The target is a bacterial DUF3990 domain-containing protein, possibly a single domain of it, and the starting design is a 69-residue minibinder. All structures and all rises or falls in binding described here come from computation, and no measurement has confirmed them.

Target sequence: MNIWELRNMLVYHGTTLEIKEPRIIKTEIGRDFGFAFYTTDIKEQAERWAVRRAKIQSRKEKKPVKAVVNVYEWERADSDIKEFDGASLEWLDMVVNCRSDLNFKHEHDIVIGKIANDNVGETVSYVLQGIMRKEDAVERLKFEKINNQIAFCTERSLSQLKFIKSYIVEG

Starting design: MEKERKLNIDGVDINAKLVDKEAGQYVYEAKFTLGDKTEYFDLYIPVPLVDEKLDQFILKAHKLFIESL

In silico complex, binder last:
Amino acid sequence: MNIWELRNMLVYHGTTLEIKEPRIIKTEIGRDFGFAFYTTDIKEQAERWAVRRAKIQSRKEKKPVKAVVNVYEWERADSDIKEFDGASLEWLDMVVNCRSDLNFKHEHDIVIGKIANDNVGETVSYVLQGIMRKEDAVERLKFEKINNQIAFCTERSLSQLKFIKSYIVEG
Amino acid sequence: MEKERKLNIDGVDINAKLVDKEAGQYVYEAKFTLGDKTEYFDLYIPVPLVDEKLDQFILKAHKLFIESL
Repeated sequence: MNIWELRNMLVYHGTTLEIKEPRIIKTEIGRDFGFAFYTTDIKEQAERWAVRRAKIQSRKEKKPVKAVVNVYEWERADSDIKEFDGASLEWLDMVVNCRSDLNFKHEHDIVIGKIANDNVGETVSYVLQGIMRKEDAVERLKFEKINNQIAFCTERSLSQLKFIKSYIVEG
Repeated sequence: MEKERKLNIDGVDINAKLVDKEAGQYVYEAKFTLGDKTEYFDLYIPVPLVDEKLDQFILKAHKLFIESL
């Protein structure tokens, strides 16, 4: 049985609050796949994001802030899912457009694609600056280990998420 | 990249502070007053920008944030 044929899997969202009812996050402008509720299937990645967000919020509020990971069961339903095959030219086009043109909108319900780490992100920046051609960037990115992100971009897609639990990341 | 930008456009005061750099992006937390409330958004700047270009990006993001309300 191919695990990708299973309709249910766990996804994680790292932040500072328990979120039983996920929403499209419109307070984060210029992210890789646009306005979305961003998740990962990698627990440790969500934990790292939760810790980062807690540190930022703690400095803003000048008090300790908890790092929280929210756990959802993703129950796949019929929807427009765009799944990129690695750090392809098509993936790079999407990221470049979403990062550089705040008015750019794709029409997918869910986007599954690699998230840029610092090395990948600098390569994307070089493309945006005109220093590197997209074709050359794709060749360079073949050798990067990049984690998946699953972006829920529409209200319809959010109905596929069932809150399971949240937990505090000690860190 | 400049660590703080203070903008006044059409009577709107916006203060944007650099709070993070990750994955090739510079993250600014923008603060402004809407009516009696203080509002915030995070703006992910994709490349190093001089002050004028950074200000233009902040204003465009503010417009999109207002339109999304």

The binder's fourth strand lies along a target loop, with Asp42 and Tyr44 making backbone hydrogen bonds to target Thr27 and Ile29. On the second strand, Asp20 and Glu22 form salt bridges with target Arg52. Ala23, in the following loop, hydrogen-bonds through its backbone to target Arg99 and Asp118, while Phe57 and Leu64 on the binder's helix rest against target Leu102. Each design is compared with the parent sequence, meaning the best one so far.

Q: What does D42Q+Y44V do on the fourth strand?

A: Predicted affinity is lower, so the parent sequence stays. Gln42 removes a negative charge near target Glu28, and both positions keep their backbone bonds. However, Tyr44 covers target Glu28 through Arg31, whereas the small Val44 packs only against Gly30. That lost coverage may contribute, as may the loss of binder Ala23's bond to target Arg99.

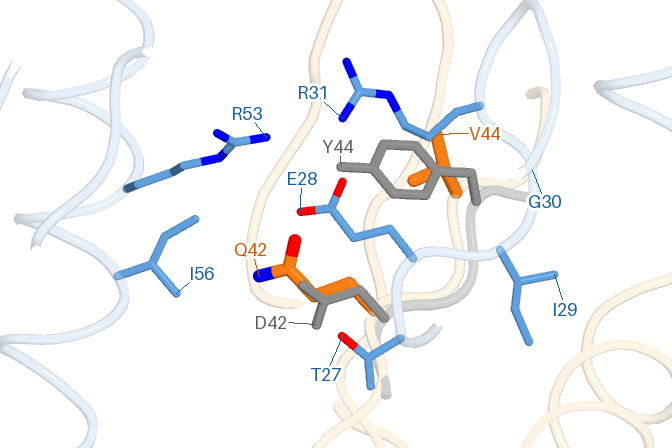
D42Q+Y44V near target Thr27 to Arg31, with old side chains in gray, new ones in orange and target residues in blue. Throughout, dashed lines are the polar contacts of just the one model drawn; the discussion ignores those that don't recur across predictions.

Q: How does E22R+Y44R fare?

A: It underperforms badly in silico. Arg22 replaces a salt bridge to target Arg52 with a like charge and gives up contact with Trp49. Arg44 sits close to target Arg31 and Arg53. Repulsion from this arginine-rich surface is a likely cause.

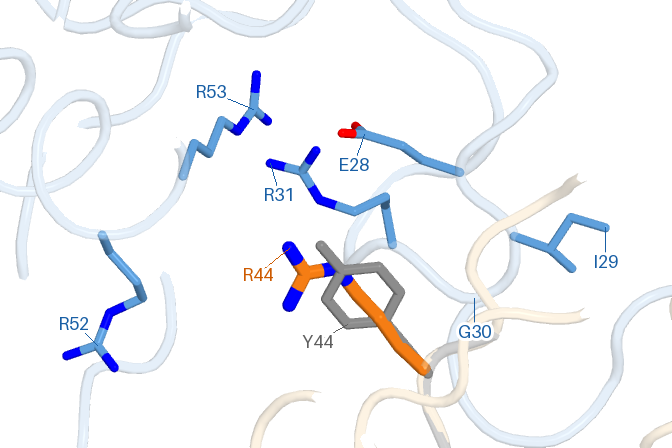
Y44R among target Arg31, Arg52 and Arg53.

Q: What comes of E22Y+K60F?

A: The design has lower predicted affinity. Tyr22 still lies against target Trp49 and Arg52 but cannot form the salt bridge. On the helix, Phe60 contacts target Leu102 and Asn103, where lysine only grazes Leu102. The extra packing apparently fails to offset the losses, though the two mutations cannot be judged separately.

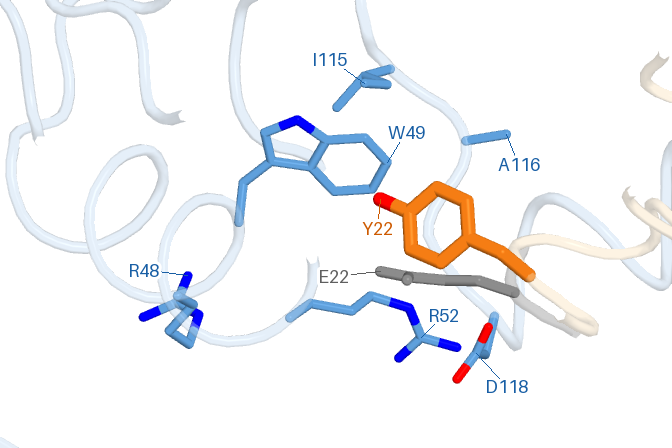
E22Y beside target Trp49 and Arg52.

Q: And E22Q+K60L, at the same positions?

A: Predicted affinity is much lower, and the binder cannot be placed reliably. Gln22 lacks the charge that pairs with target Arg52, and Leu60 removes a charge from the helix near target Leu102. Without a dependable structure, the cause remains open.

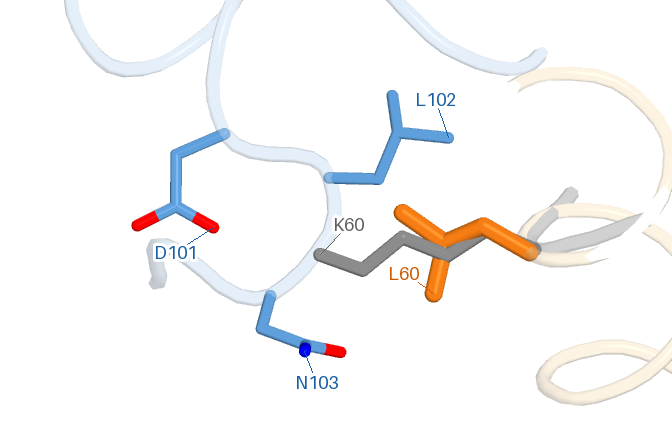
K60L laid onto the earlier pose, near target Asp101, Leu102 and Asn103.

Q: What is the effect of P46N+S68V?

A: This design falls far below the parent sequence in silico, again with no trustworthy pose. In the parent, Pro46 on the fourth strand rests on target Arg99, while Ser68 on the helix hardly reaches target Lys26. Proline restricts the backbone, so replacing it may loosen a useful shape.

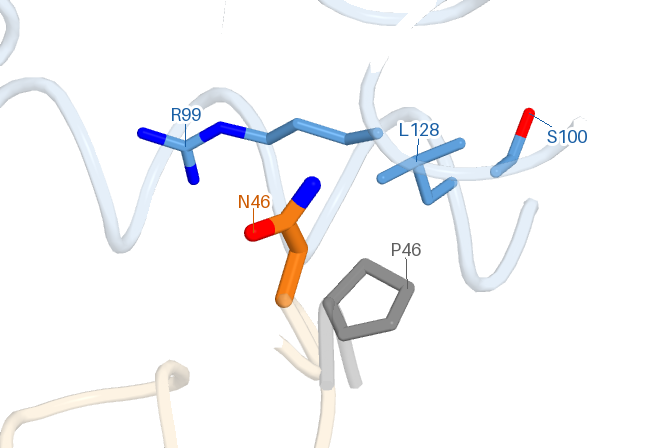
P46N laid onto the earlier pose, near target Arg99, Ser100 and Leu128.

Q: How does F41Y+P46K compare?

A: Its predicted affinity is far lower. Tyr41 keeps phenylalanine's contacts with target Thr27 and Ile29. Lys46 reaches target Gly121 but puts a positive charge beside Arg99, and binder Ala23 loses its bonds to target Arg99 and Asp118. Losing the proline may disturb this region, with repulsion adding to the cost.

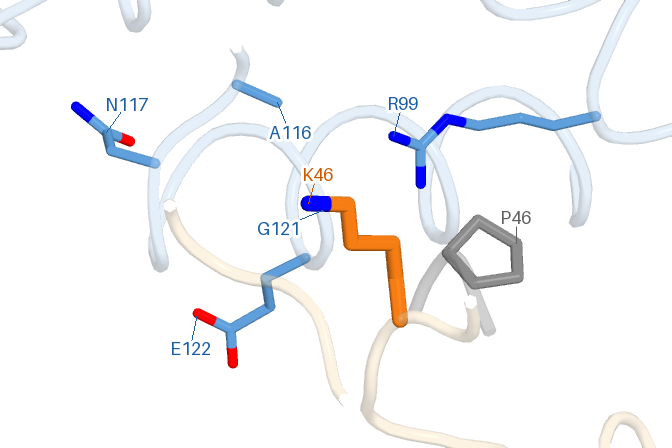
P46K near target Arg99 and Gly121, with the old binder laid onto the new pose.

Q: What happens with E22Y+Q25E?

A: The design outperforms the parent sequence in silico and takes its place. Tyr22 again packs against target Trp49 and Arg52 without a salt bridge. On the third strand, Glu25 trades glutamine's hydrogen bond to the backbone of target Gly30 for a salt bridge with Arg99, despite lying near Asp32. Binder Asp42 also pairs with target Arg53, while Val47 loses its packing. Since E22Y appears in an underperforming design too, the new charge pairing is a plausible source of the gain, although neither mutation is tested alone.

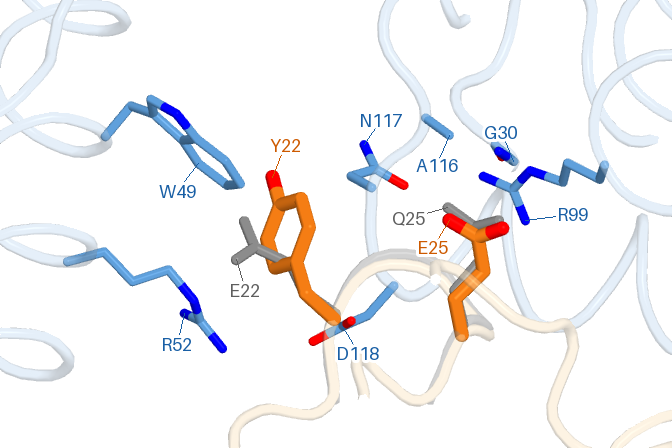
E22Y+Q25E with target Trp49, Arg52 and Arg99.

Q: What does A23K+F41S do to this new parent?

A: Predicted affinity drops steeply. Lys23 touches target Asp118 and makes a backbone bond with Glu122, but alanine's bonds to Arg99 and Asp118 are gone. Ser41 keeps contact with target Thr27 and loses Ile29. A long side chain at 23 may prevent the loop from seating as before.

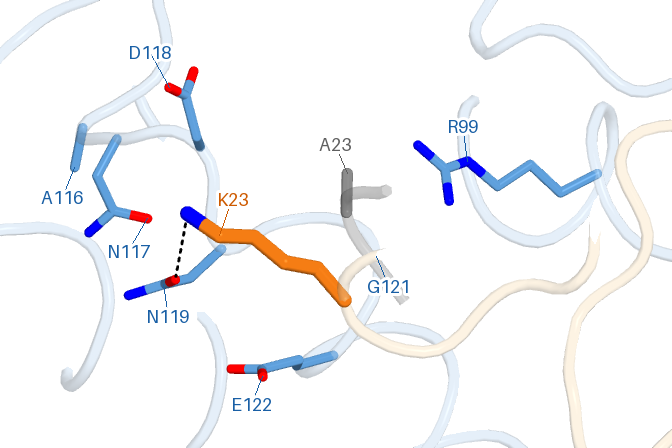
A23K near target Arg99, Asp118 and Glu122.

Q: Where does L43F+F57Q land?

A: It underperforms by a wide margin in silico, and its placement is uncertain. In the parent sequence, Leu43 on the fourth strand and Phe57 on the helix both touch target Ile29, and Phe57 also meets Leu102. Enlarging one and making the other polar could disrupt this hydrophobic cluster.

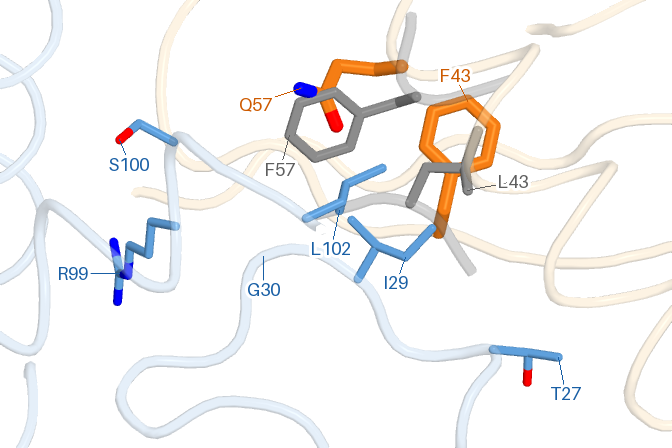
L43F+F57Q near target Ile29 and Leu102.

Q: What about F41S+F57W?

A: Predicted affinity is essentially unchanged, and the parent sequence is kept. Ser41 again loses target Ile29, while Trp57 holds Ile29 and Leu102 and adds Ser100. Another aromatic ring seems acceptable at 57. The result also casts suspicion on A23K in the earlier F41S design, unless tryptophan is compensating here.

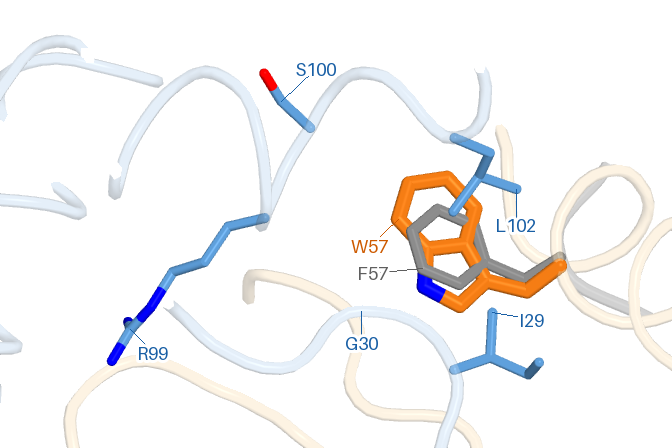
F57W against target Ile29, Ser100 and Leu102.

Q: How does Y40D+F41I perform?

A: It is far weaker in silico. Tyr40 and its replacement both have little contact with the target, and Ile41 still meets target Thr27 and Ile29. Yet the binder shifts, losing the backbone bonds from Lys21 to target Arg52 and from Ala23 to target Arg99. The local contacts do not explain this movement.

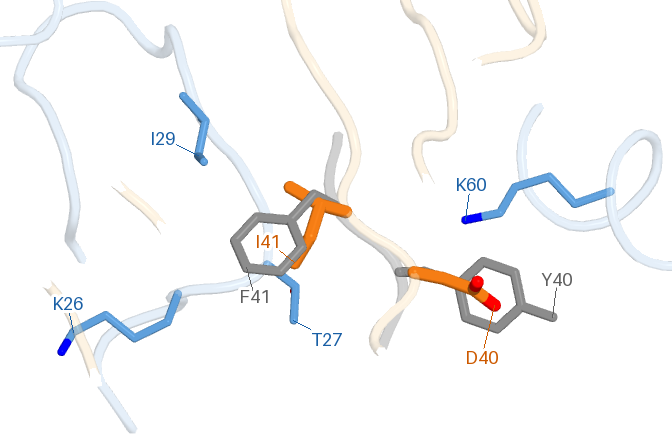
Y40D+F41I near target Thr27, Ile29 and Lys60.

Q: What follows from D20E+P48Y?

A: Lower predicted affinity is the result. Glu20 preserves the salt bridge to target Arg52 and the contact with Ile56. In the loop after the fourth strand, Pro48 touches target Ser125 and Gln129, whereas Tyr48 leaves Ser125, keeps Gln129 and hydrogen-bonds to the backbone of Leu128. Small contacts fade elsewhere, but no clear cause emerges.

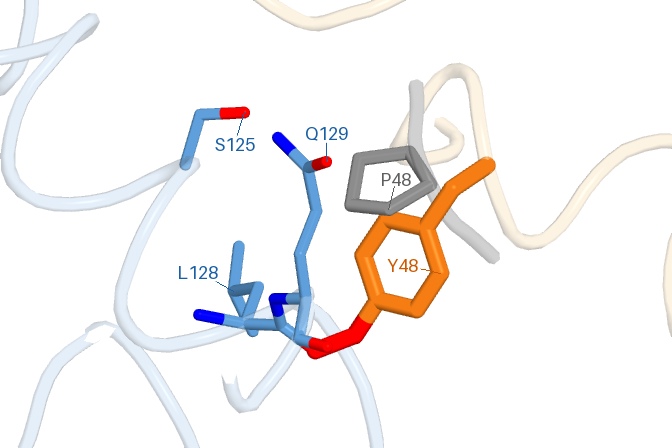
P48Y beside target Ser125, Leu128 and Gln129.

Q: What does Y44F+P46E bring?

A: The design underperforms heavily in silico. Phe44 keeps its backbone bond to target Ile29 but exchanges packing on that residue for Trp49. Glu46 forms a salt bridge with target Arg99 and a backbone bond to Ser125. However, the pose shifts, and binder Lys21 and Ala23 lose their bonds to target Arg52 and Arg99. Neutral, positive and negative replacements of Pro46 all accompany large losses, suggesting that its shape matters more than charge.

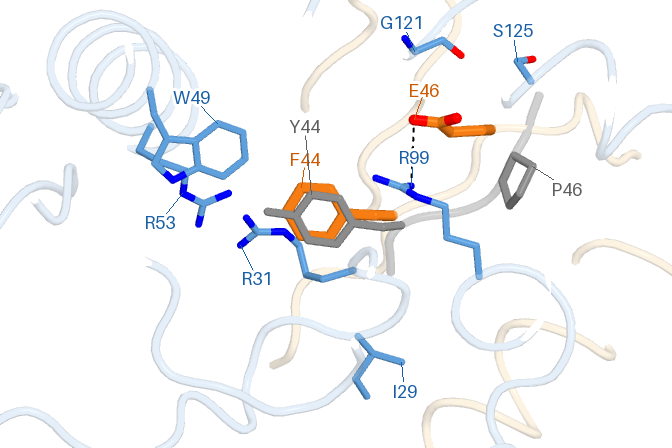
Y44F+P46E with target Ile29, Trp49, Arg99 and Ser125.

Q: How does Y22D+K60I turn out?

A: Predicted affinity is much lower. Asp22 could in principle pair with target Arg52, but it scarcely reaches it and abandons Trp49. Ile60 touches target Leu102, as lysine does in the parent sequence. Binder Lys21 and Ala23 lose their bonds to target Arg52 and Arg99, so aspartate may be too short to support this stretch.

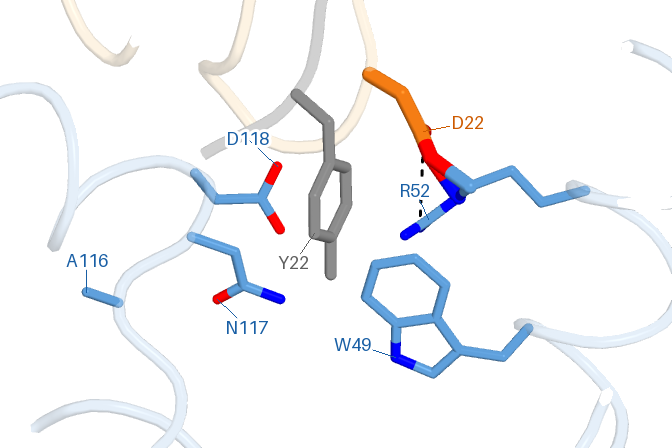
Y22D near target Trp49 and Arg52.

Q: What is the outcome of P46R+F57N?

A: It trails the parent sequence greatly in silico and yields no reliable pose. The mutations remove the proline that rests on target Arg99 and Leu128 and the ring that covers Ile29 and Leu102. Either polar replacement could be responsible, given the earlier designs at these positions.

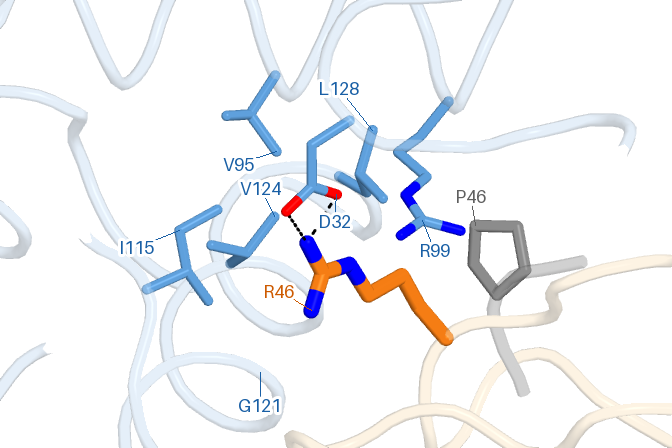
P46R near target Arg99 and Leu128.

Q: What changes with Y22F+G24Q?

A: Predicted affinity falls sharply. Phe22 touches target Asp118 instead of Trp49 and Arg52. Gln24 reaches target Glu122 and Ser125, where glycine only brushes the surface, and binder Ala23 loses its hold on target Arg99, Ala116 and Asn117. The loop may need glycine's small size or flexibility, though the missing tyrosine hydroxyl could also matter.

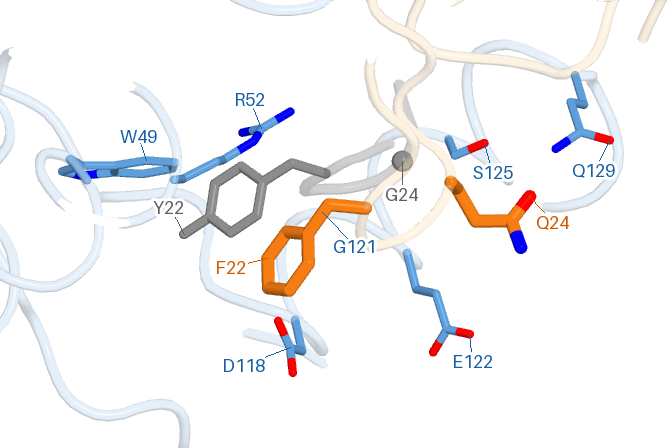
Y22F+G24Q among target Trp49, Arg52, Asp118, Glu122 and Ser125.

Q: How does A23G+P48V do?

A: Predicted affinity is higher, and this design becomes the parent sequence. Gly23 gives up alanine's packing on target Ala116 and Asn117 but retains the backbone bonds to Arg99 and Asp118, and binder Tyr22 now reaches target Asn117. Val48 touches target Ser125 and Gln129, just as proline does. Glycine may let the loop settle more comfortably, but the credit belongs to the pair.

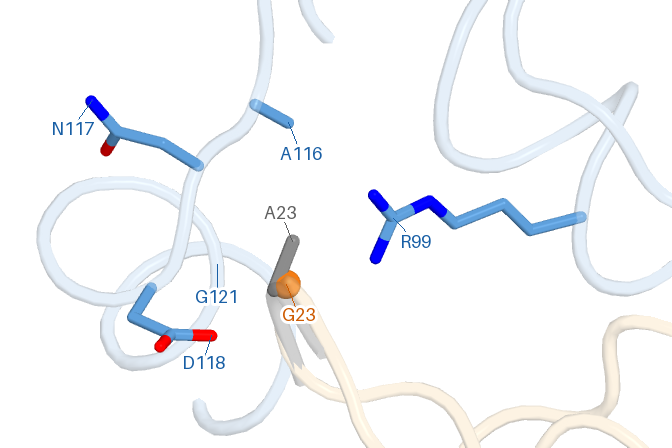
A23G near target Arg99, Ala116, Asn117 and Asp118.

Q: What results from K21Q+G23H?

A: The design underperforms in silico and is not carried forward. On the second strand, Gln21 loses lysine's backbone bond to target Arg52. His23 rests on target Asp118 without glycine's bonds to Arg99 and Asp118, and binder Tyr22 slips off target Trp49. As with lysine, bulk at 23 appears to unseat the loop.

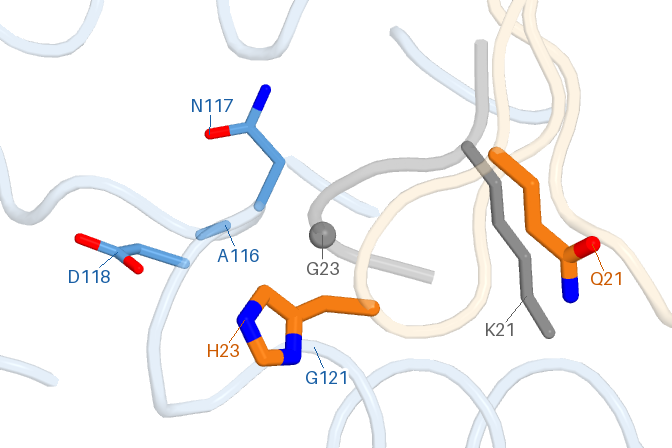
K21Q+G23H near target Ala116, Asn117 and Asp118.

The best design overall carries E22Y+A23G+Q25E+P48V. Its predicted affinity is far higher than that of the starting design, and its interface is modelled with confidence.

Final design: MEKERKLNIDGVDINAKLVDKYGGEYVYEAKFTLGDKTEYFDLYIPVVLVDEKLDQFILKAHKLFIESL

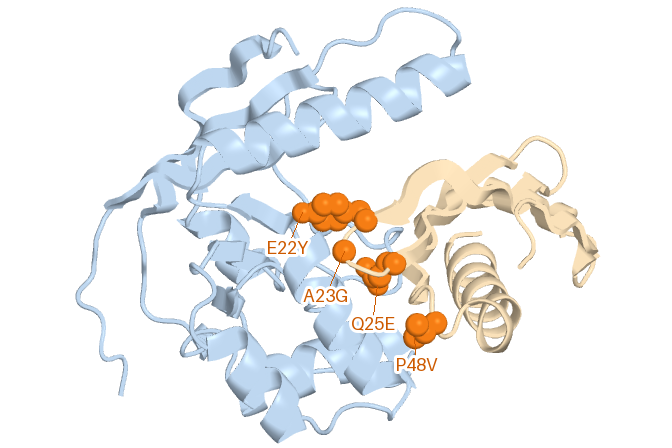
The whole final complex, with the target in pale blue, the binder in pale orange and side chains that differ from the start as orange spheres.

Because mutations are always tested in pairs, preferences at single positions are inferences. The predictions favor a binder whose fourth strand bonds through the backbone at 42 and 44 to target Thr27 and Ile29, with tyrosine at 44 and proline at 46. They favor acidic residues at 20, 25 and 42, facing target Arg52, Arg99 and Arg53. Tyr22 spans target Trp49 and Arg52, and glycines at 23 and 24 accompany a loop that keeps its backbone bonds to target Arg99 and Asp118. Leu43 and Leu64 cover target Ile29, an aromatic residue at 57 joins it to Leu102, and a compact valine at 48 suits target Ser125 and Gln129.

The predictions disfavor new positive charges beside the target's arginines, large side chains at 23 or 24, polar residues at 57, and every tested replacement of binder Tyr44, Pro46 or Lys60. An added salt bridge or hydrogen bond is not expected to help if the binder gives up its backbone anchors on target Arg52 and Arg99 along the way.